The target is a DUF3806 domain-containing protein from Corynebacterium.

Target sequence: MFTDIDDATRAHIDRDLAEAAVAGINGSISDIVASFEETLGEYLALDPDLQRAYPRGDTARIFGTALGDAFIREHGFQWQMLNDDYGTDLVVASPSRDMYTAPLVVVDTRFEDDETGKLTAFIAQFLGE

Starting antibody Fv, with heavy (HC) and light (LC) chains each numbered sequentially: VH: QVQLQESGPGLVKPSETLSLTCTVSGFSPSLFHWHWVRQAPGKGLEWLGVIVGKDVAVYNTPFTSRLTISVDTSKNQFSLKLSSVTAADTAVYYCARNEFHLLLHWGQGTLVTVSS VL: EIVLTQSPDFQSVTPKEKVTITCRASQSSDSSPHWYQQKPDQSPKLLIKHTSTLMSGIPSRFSGSGSGTDFTLTINSLEAEDAATYYCQQRPGFTRTFGQGTKLEIK

Predicted complex (target, then binder):
């Protein structure tokens, strides 16, 4: 079940997009994904102790919010809350709601990978490319 | 627009600690990669290290025993300390931030001379 | 550790000539190198990211190419304002490595 985002959620998104713009991750889907893969490569090269101290949550939030905004700009998606029996997710969804993804979760999950490239592959599959 | 400005003493005596601060003006972002790079007179660029967030610092191998990079988010500043300096540490020191893995925004640089 | 070796170290050039600068990495990396321009008494400026992508506002006479361990910066009709030192940079993990630089001067 999709519902519109509230004003508090929009304010958080706007703040995160402002930070993404200063960091230069406010371009196309392709640009943001490439930048994230390099960032992930840097993270994967850290020793385990430094990986544990890495600001993963903030990084995933900023990249995920930037990626979600790029779906809006390039494909006419909208921010929505997706509610089910197990919880609520912040997603970007197509106008018909046939396509949707939770960009913050998709990006955050990449930090569990053992190699780069899985976000790139996900985006290609998701967009039918 | 984010601006970077290096500050600190222009002259440091041998064996002492070189200490520089980079002040960030404008936006105070929650997450950046903060770099220090130096350039000895007439020589090339030498990357010193980076700090990511507050606690993740990575240093160029020759500097691991002498170099500390730290962040003070309450002041929008990050700092370099290089201990036990010699004349070989005379250089222009640049701070920089990246667009996540790019050295896109550089400070103007500050010359530090190590001399008795 | 990756070492970047540029060639030439120095070149005196005539305006409108084509200039080629090479950068060789001691080993392959997943990270594509960047190119910086530094004019006298100025901070370095990013020209080209990821081997071949020009930064906004950089003249089209600049181009980059390469793969593996061999990368090239080309200036296709040198202008007097291009007199500078050029650095390639590679980024394995969080580590950053610069080439030793190539200085271009106008004859």
């Amino acid at each position: 079940m999709f519902t519109d985002i509230d004003d508090a959620t929009r304010a958080h998104i706007d703040r995160d997009l402002a930070e993404a713009a200063v960091a230069g991750i406010n371009g196309s889907i392709s640009d943001i994904v490439a930048s994230f893969e390099e960032t992930l490569g840097e993270y994967l090269a850290l020793d385990p102790d430094l990986q544990r101290a890495y600001p993963r949550g903030d990084t995933a939030r900023i990249f995920g919010t930037a990626l979600g905004d790029a779906f809006i700009r390039e494909h006419g998606f909208q921010w929505q809350m997706l509610n089910d029996d197990y919880g609520t997710d912040l997603v970007v969804a197509s106008p018909s709601r046939d396509m949707y993804t939770a960009p913050l979760v998709v990006v955050d999950t990449r930090f569990e990978d053992d190699e780069t490239g899985k976000l790139t592959a996900f985006i290609a599959q998701f967009l039918g490319e | 627009q984010v601006q970077l400005q290096e500050s600190g003493p222009g002259l440091v005596k041998p064996s002492e600690t070189l200490s520089l601060t980079c002040t960030v003006s404008g936006f105070s972002p929650s997450l950046f990669h903060w770099h220090w790079v130096r350039q000895a007179p007439g020589k090339g660029l030498e990357w010193l290290g980076v700090i990511v967030g507050k606690d993740v610092a990575v240093y160029n191998t020759p500097f691991t025993s002498r170099l500390t990079i730290s962040v003070d988010t309450s002041k929008n500043q990050f700092s370099l300390k290089l201990s036990s300096v010699t004349a070989a540490d005379t250089a222009v020191y640049y701070c920089a931030r990246n667009e996540f893995h790019l050295l896109l925004h550089w400070g103007q640089g500050t010359l530090v001379t190590v001399s008795s | 550790e990756i070492v970047l070796t540029q060639s030439p170290d120095f070149q005196s050039v005539t305006p409108k000539e084509k200039v080629t600068i090479t950068c060789r990495a001691s080993q392959s990396s997943d990270s594509s190198p960047h190119w910086y321009q530094q004019k006298p008494d100025q901070s370095p400026k990013l020209l080209i990211k990821h081997t071949s992508t020009l930064m906004s506002g950089i003249p089209s006479r600049f181009s980059g190419s390469g793969s593996g361990t061999d990368f090239t910066l080309t200036i296709n009709s040198l202008e007097a304002e291009d007199a500078a030192t050029y650095y390639c940079q590679q980024r394995p993990g969080f580590t950053r490595t610069f080439g030793q630089g190539t200085k271009l001067e106008i004859k």

Every structure, gain and loss described here is a computational estimate rather than a measurement.

The first variant carries HC V52F, and the verdict is a predicted loss of affinity. In the starting design, which serves as the baseline, this CDR-H2 valine rests against target Y54 and P55. With phenylalanine, the binder cannot be placed reliably, perhaps because the ring needs more room than this loop allows. The valine stays.

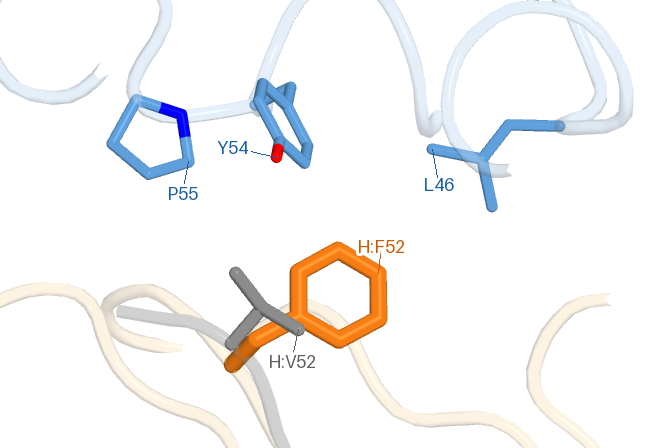
HC V52F is shown beside target L46, Y54 and P55, with the old side chain gray, the new one orange and target residues blue. In every panel, a dashed line is a polar contact in that particular model; the text goes by what most predictions agree on, which may be fewer bonds.

The HC L31K variant is predicted to bind less tightly than the baseline. The CDR-H1 leucine lies against target D58, so lysine might seem to offer a salt bridge, but no dependable structure emerges to support one. Leucine's nonpolar bulk may matter more than the neighbouring charge, and it is retained.

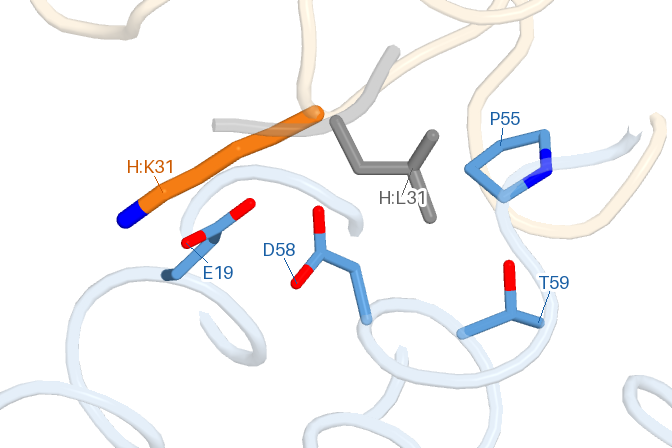
HC L31K is laid onto the earlier design's pose, near target E19, P55, D58 and T59.

If LC F94L is introduced, binding is expected to improve. In CDR-L3, leucine touches the same target residues as phenylalanine, E42 and L46, so the contacts alone do not explain the gain. A smaller aliphatic group may simply fit more comfortably. This variant becomes the baseline.

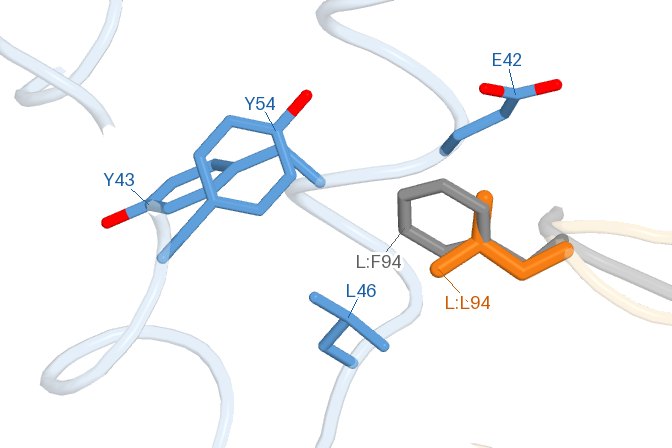
LC F94L is shown with target E42, Y43, L46 and Y54.

For HC E99L, the prediction is greatly impaired binding. The CDR-H3 glutamate sits against target A23 and G24, where a helix gives way to a loop, while the leucine variant has no well-defined placement. Although the glutamate forms no salt bridge with the target, its polarity may help support the shape of CDR-H3. The edit is dropped.

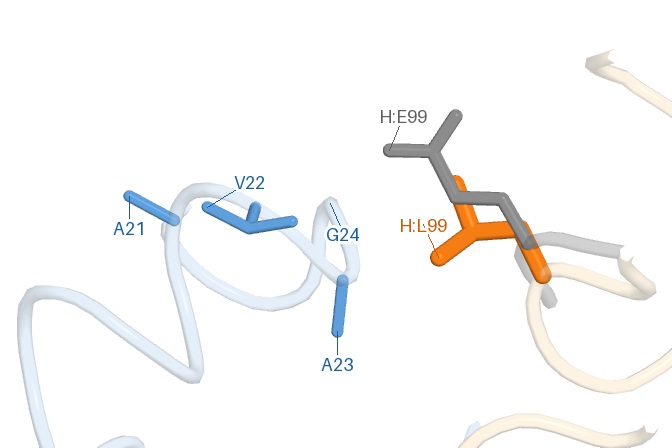
HC E99L is shown with target A21, V22, A23 and G24.

Compared with the baseline, the binder carrying HC D55I shows a large loss of computed affinity. This CDR-H2 aspartate only grazes target L50 and A53, and the isoleucine complex is too uncertain to interpret. Such light contact does not account for the loss. Aspartate often stabilizes turns that suit β-branched residues poorly, which could apply here. The aspartate is kept.

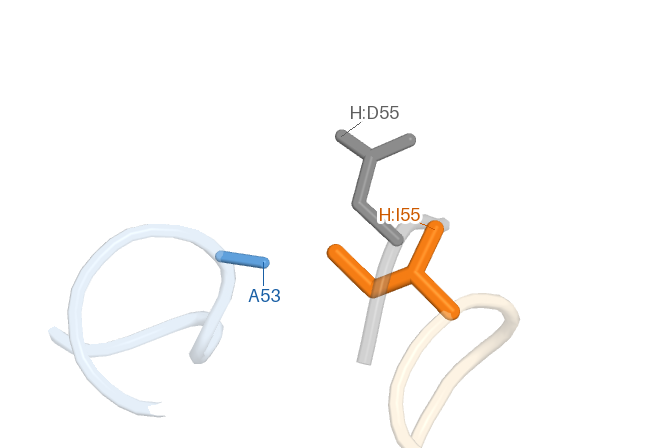
HC D55I is shown beside target A53.

HC V56A gives a much worse predicted binder. The CDR-H2 valine nestles against target L46, A53 and Y54, a largely hydrophobic patch. Alanine has two fewer carbons and probably cannot cover that surface, although the variant yields no trustworthy arrangement to inspect. The baseline is unchanged.

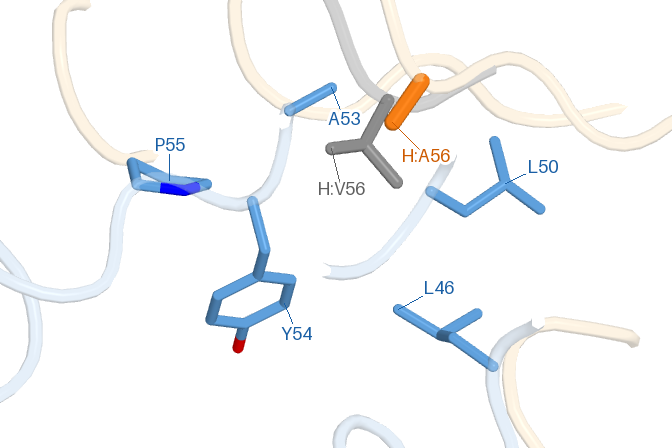
HC V56A is shown with target L46, L50, A53, Y54 and P55.

The next edit is HC F100N, and the verdict is a large predicted gain. The CDR-H3 phenylalanine leans on target A23, I25 and F63. Asparagine instead lies against target G24 and hydrogen-bonds to S35, while its backbone pairs with that of A23. Elsewhere, HC F27 loses target V22, HC E99 loses target A23, and LC R96 gives up its salt bridge to target E42. A compact polar residue apparently suits this site well enough to outweigh those losses. The edit joins LC F94L in the baseline.

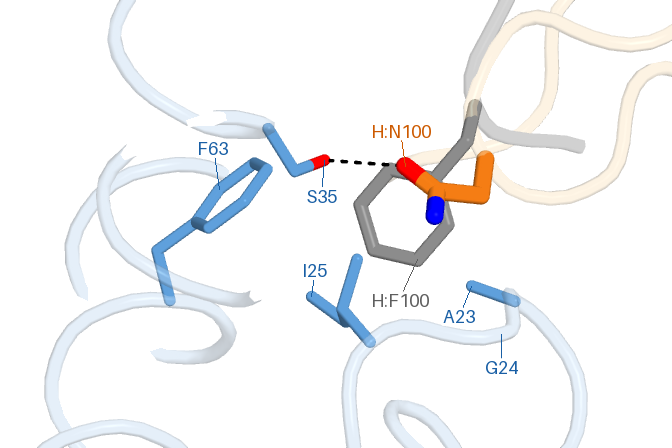
HC F100N is shown with target A23, G24, I25, S35 and F63.

The variant combining HC H101Q and LC L94K is predicted to bind far less tightly than the baseline. The CDR-H3 histidine hydrogen-bonds to target S35, T39 and E42 and touches E38, while the CDR-L3 leucine meets target E42 and L46. The new contacts cannot be assigned with confidence. Glutamine may fail to reproduce the polar network, and lysine may sit poorly beside target L46, but their effects cannot be separated. Neither edit is kept.

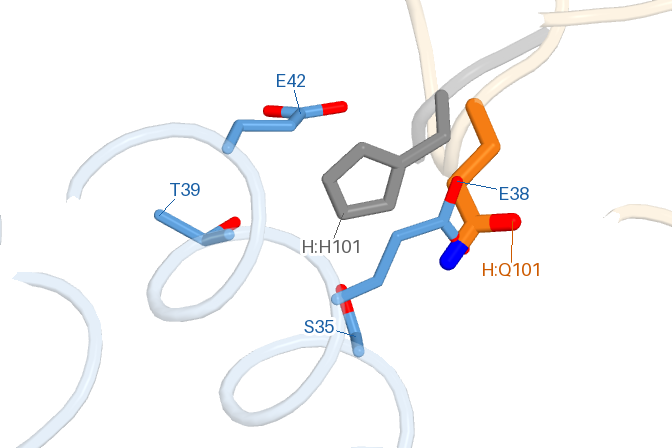
HC H101Q is laid onto the earlier design's pose, near target S35, E38, T39 and E42.

If HC H101F is introduced alone, binding is expected to suffer greatly. Phenylalanine covers the same helical face, target S35, E38, T39 and E42, but makes none of histidine's hydrogen bonds. A new backbone hydrogen bond from HC S30 to target E19 and a salt bridge from LC R91 to target E42 do not compensate. This suggests that the site needs the polar nitrogens of histidine, which remains in place.

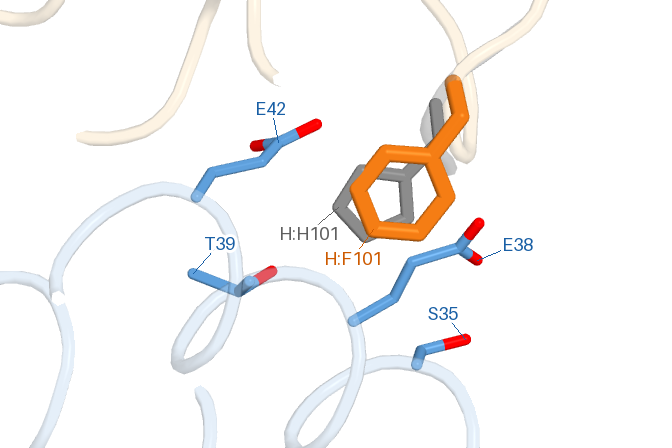
HC H101F is shown with target S35, E38, T39 and E42.

For HC S28R with HC V56W, the prediction is severely weakened binding. In the baseline, the CDR-H1 serine hydrogen-bonds to target E19, and the valine contacts target L46, L50, A53 and Y54. The variant finds no convincing position on the target. Tryptophan may overfill the patch that alanine seemed to underfill, though arginine could also be responsible. Both edits are discarded.

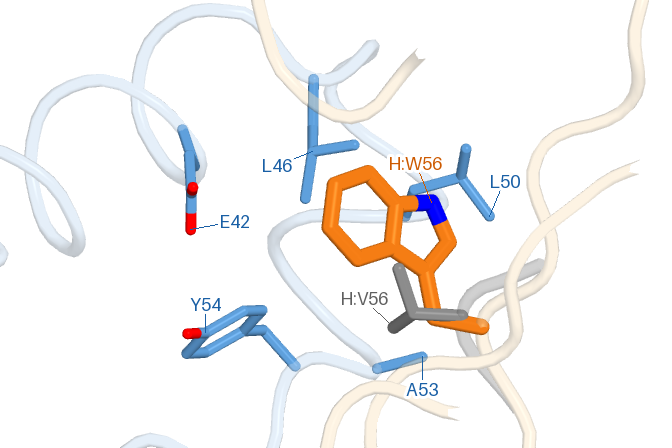
HC V56W is laid onto the earlier design's pose, near target E42, L46, L50, A53 and Y54.

Relative to the baseline, the binder carrying HC H33R and HC V58M shows a loss of modelled affinity. The CDR-H1 histidine only brushes target E42 and Y54, whereas arginine forms a salt bridge with E42. In CDR-H2, methionine scarcely reaches target L46, just like the valine it replaces. The HC S30 backbone also gains a hydrogen bond to target E19. These contacts leave the loss unexplained, although stripping water from charged groups can cost more than pairing them returns. The baseline stands.

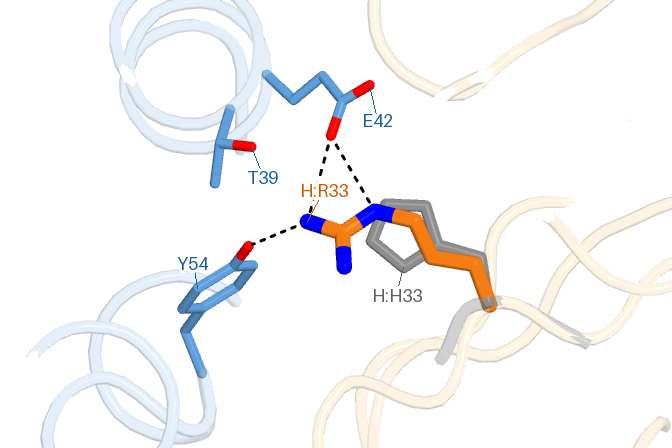
HC H33R is shown with target T39, E42 and Y54.

HC F32G together with HC N100F gives a far poorer predicted binder. Glycine removes the CDR-H1 ring that rests on target V22 and A23 and makes no lasting contact itself. The restored HC F100 keeps the backbone hydrogen bond to target A23 but lacks asparagine's contacts with G24 and S35. HC R97 also loses its bond to the backbone of target V22. The result agrees with the earlier preference for asparagine, but either edit may contribute, and neither is carried forward.

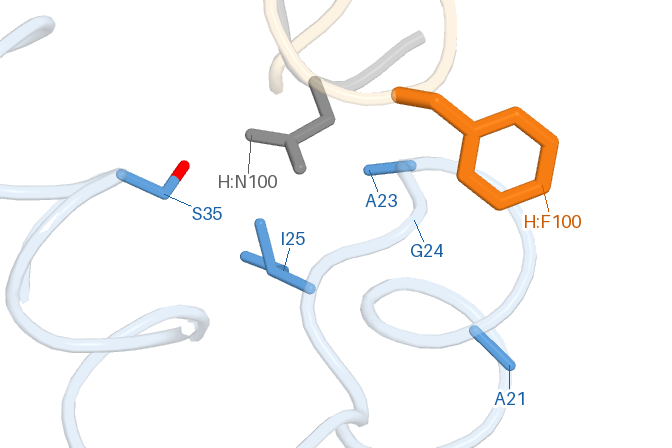
HC N100F is shown with target A21, A23, G24, I25 and S35.

With HC V52Y, the verdict is a predicted loss. Tyrosine keeps valine's contact with target Y54 but exchanges P55 for E42. LC L94 now touches target A45, and LC R96 regains its salt bridge to target E42. However, HC V56 parts from target Y54, and HC H101 loses hydrogen bonds to target S35 and E42. As with phenylalanine, the ring seems too bulky, here disturbing its neighbours. Valine is again retained.

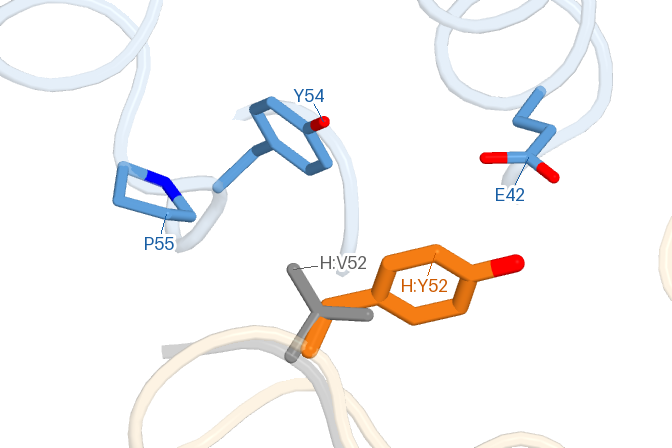
HC V52Y is shown with target E42, Y54 and P55.

The variant with HC S28Y and HC F32V is predicted to bind more tightly than the baseline. Tyrosine gives up serine's hydrogen bond to target E19 and finds no consistent partner. Valine only skims target V22, where phenylalanine lay against both V22 and A23. These diminished contacts do not explain the gain. The pair may let CDR-H1 settle differently, but neither edit can be credited alone. Both are kept.

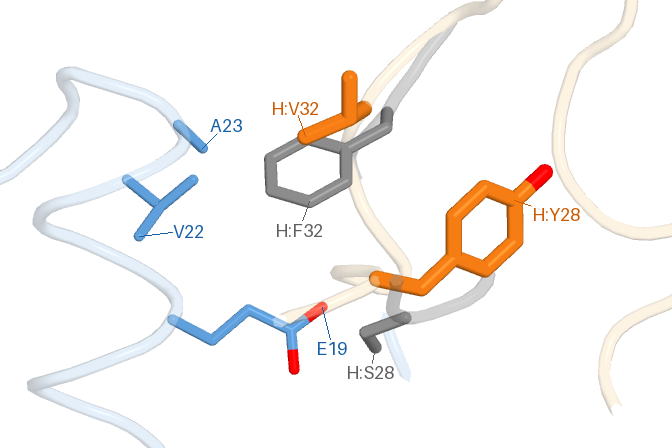
HC F32V and HC S28Y are shown with target E19, V22 and A23.

The best design overall therefore carries LC F94L, HC F100N, HC S28Y and HC F32V. It is predicted to bind far better than the starting design, and its interface is modelled with confidence.

Final sequence: VH: QVQLQESGPGLVKPSETLSLTCTVSGFYPSLVHWHWVRQAPGKGLEWLGVIVGKDVAVYNTPFTSRLTISVDTSKNQFSLKLSSVTAADTAVYYCARNENHLLLHWGQGTLVTVSS VL: EIVLTQSPDFQSVTPKEKVTITCRASQSSDSSPHWYQQKPDQSPKLLIKHTSTLMSGIPSRFSGSGSGTDFTLTINSLEAEDAATYYCQQRPGLTRTFGQGTKLEIK

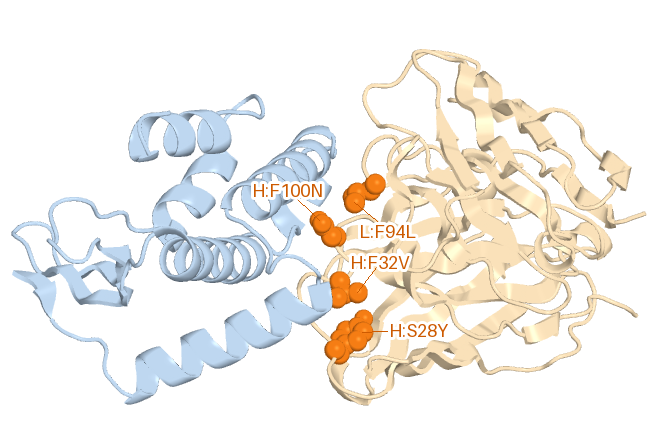
The whole final complex is shown with the target pale blue, the binder pale orange and the side chains that differ from the start as orange spheres.

Against this target, the predictions favor a polar CDR-H3. HC N100 hydrogen-bonds to target A23 and S35, and HC H101 to target S35, T39 and E42; phenylalanine does much worse at either position. HC E99, beside target G24, is strongly preferred to leucine. Around this core, HC R97 bonds to the backbone of target V22 and LC R91 pairs with target E38, though neither is varied here.

On the flanks, the predictions favor medium-sized aliphatic side chains: HC V52 on target Y54 and P55, HC V56 on target L46, L50, A53 and Y54, and LC L94 on target E42 and L46. The same holds for HC L31, which in the final complex lies against target I25, T59, I62 and F63. They also favor keeping HC D55 and taking HC Y28 and HC V32 as a pair, despite how little these touch the target. The changes to avoid are aromatic rings in place of HC V52, lysine in place of HC L31, trimming HC V56 to alanine, and trading the hydrogen bonds of CDR-H3 for hydrophobic bulk.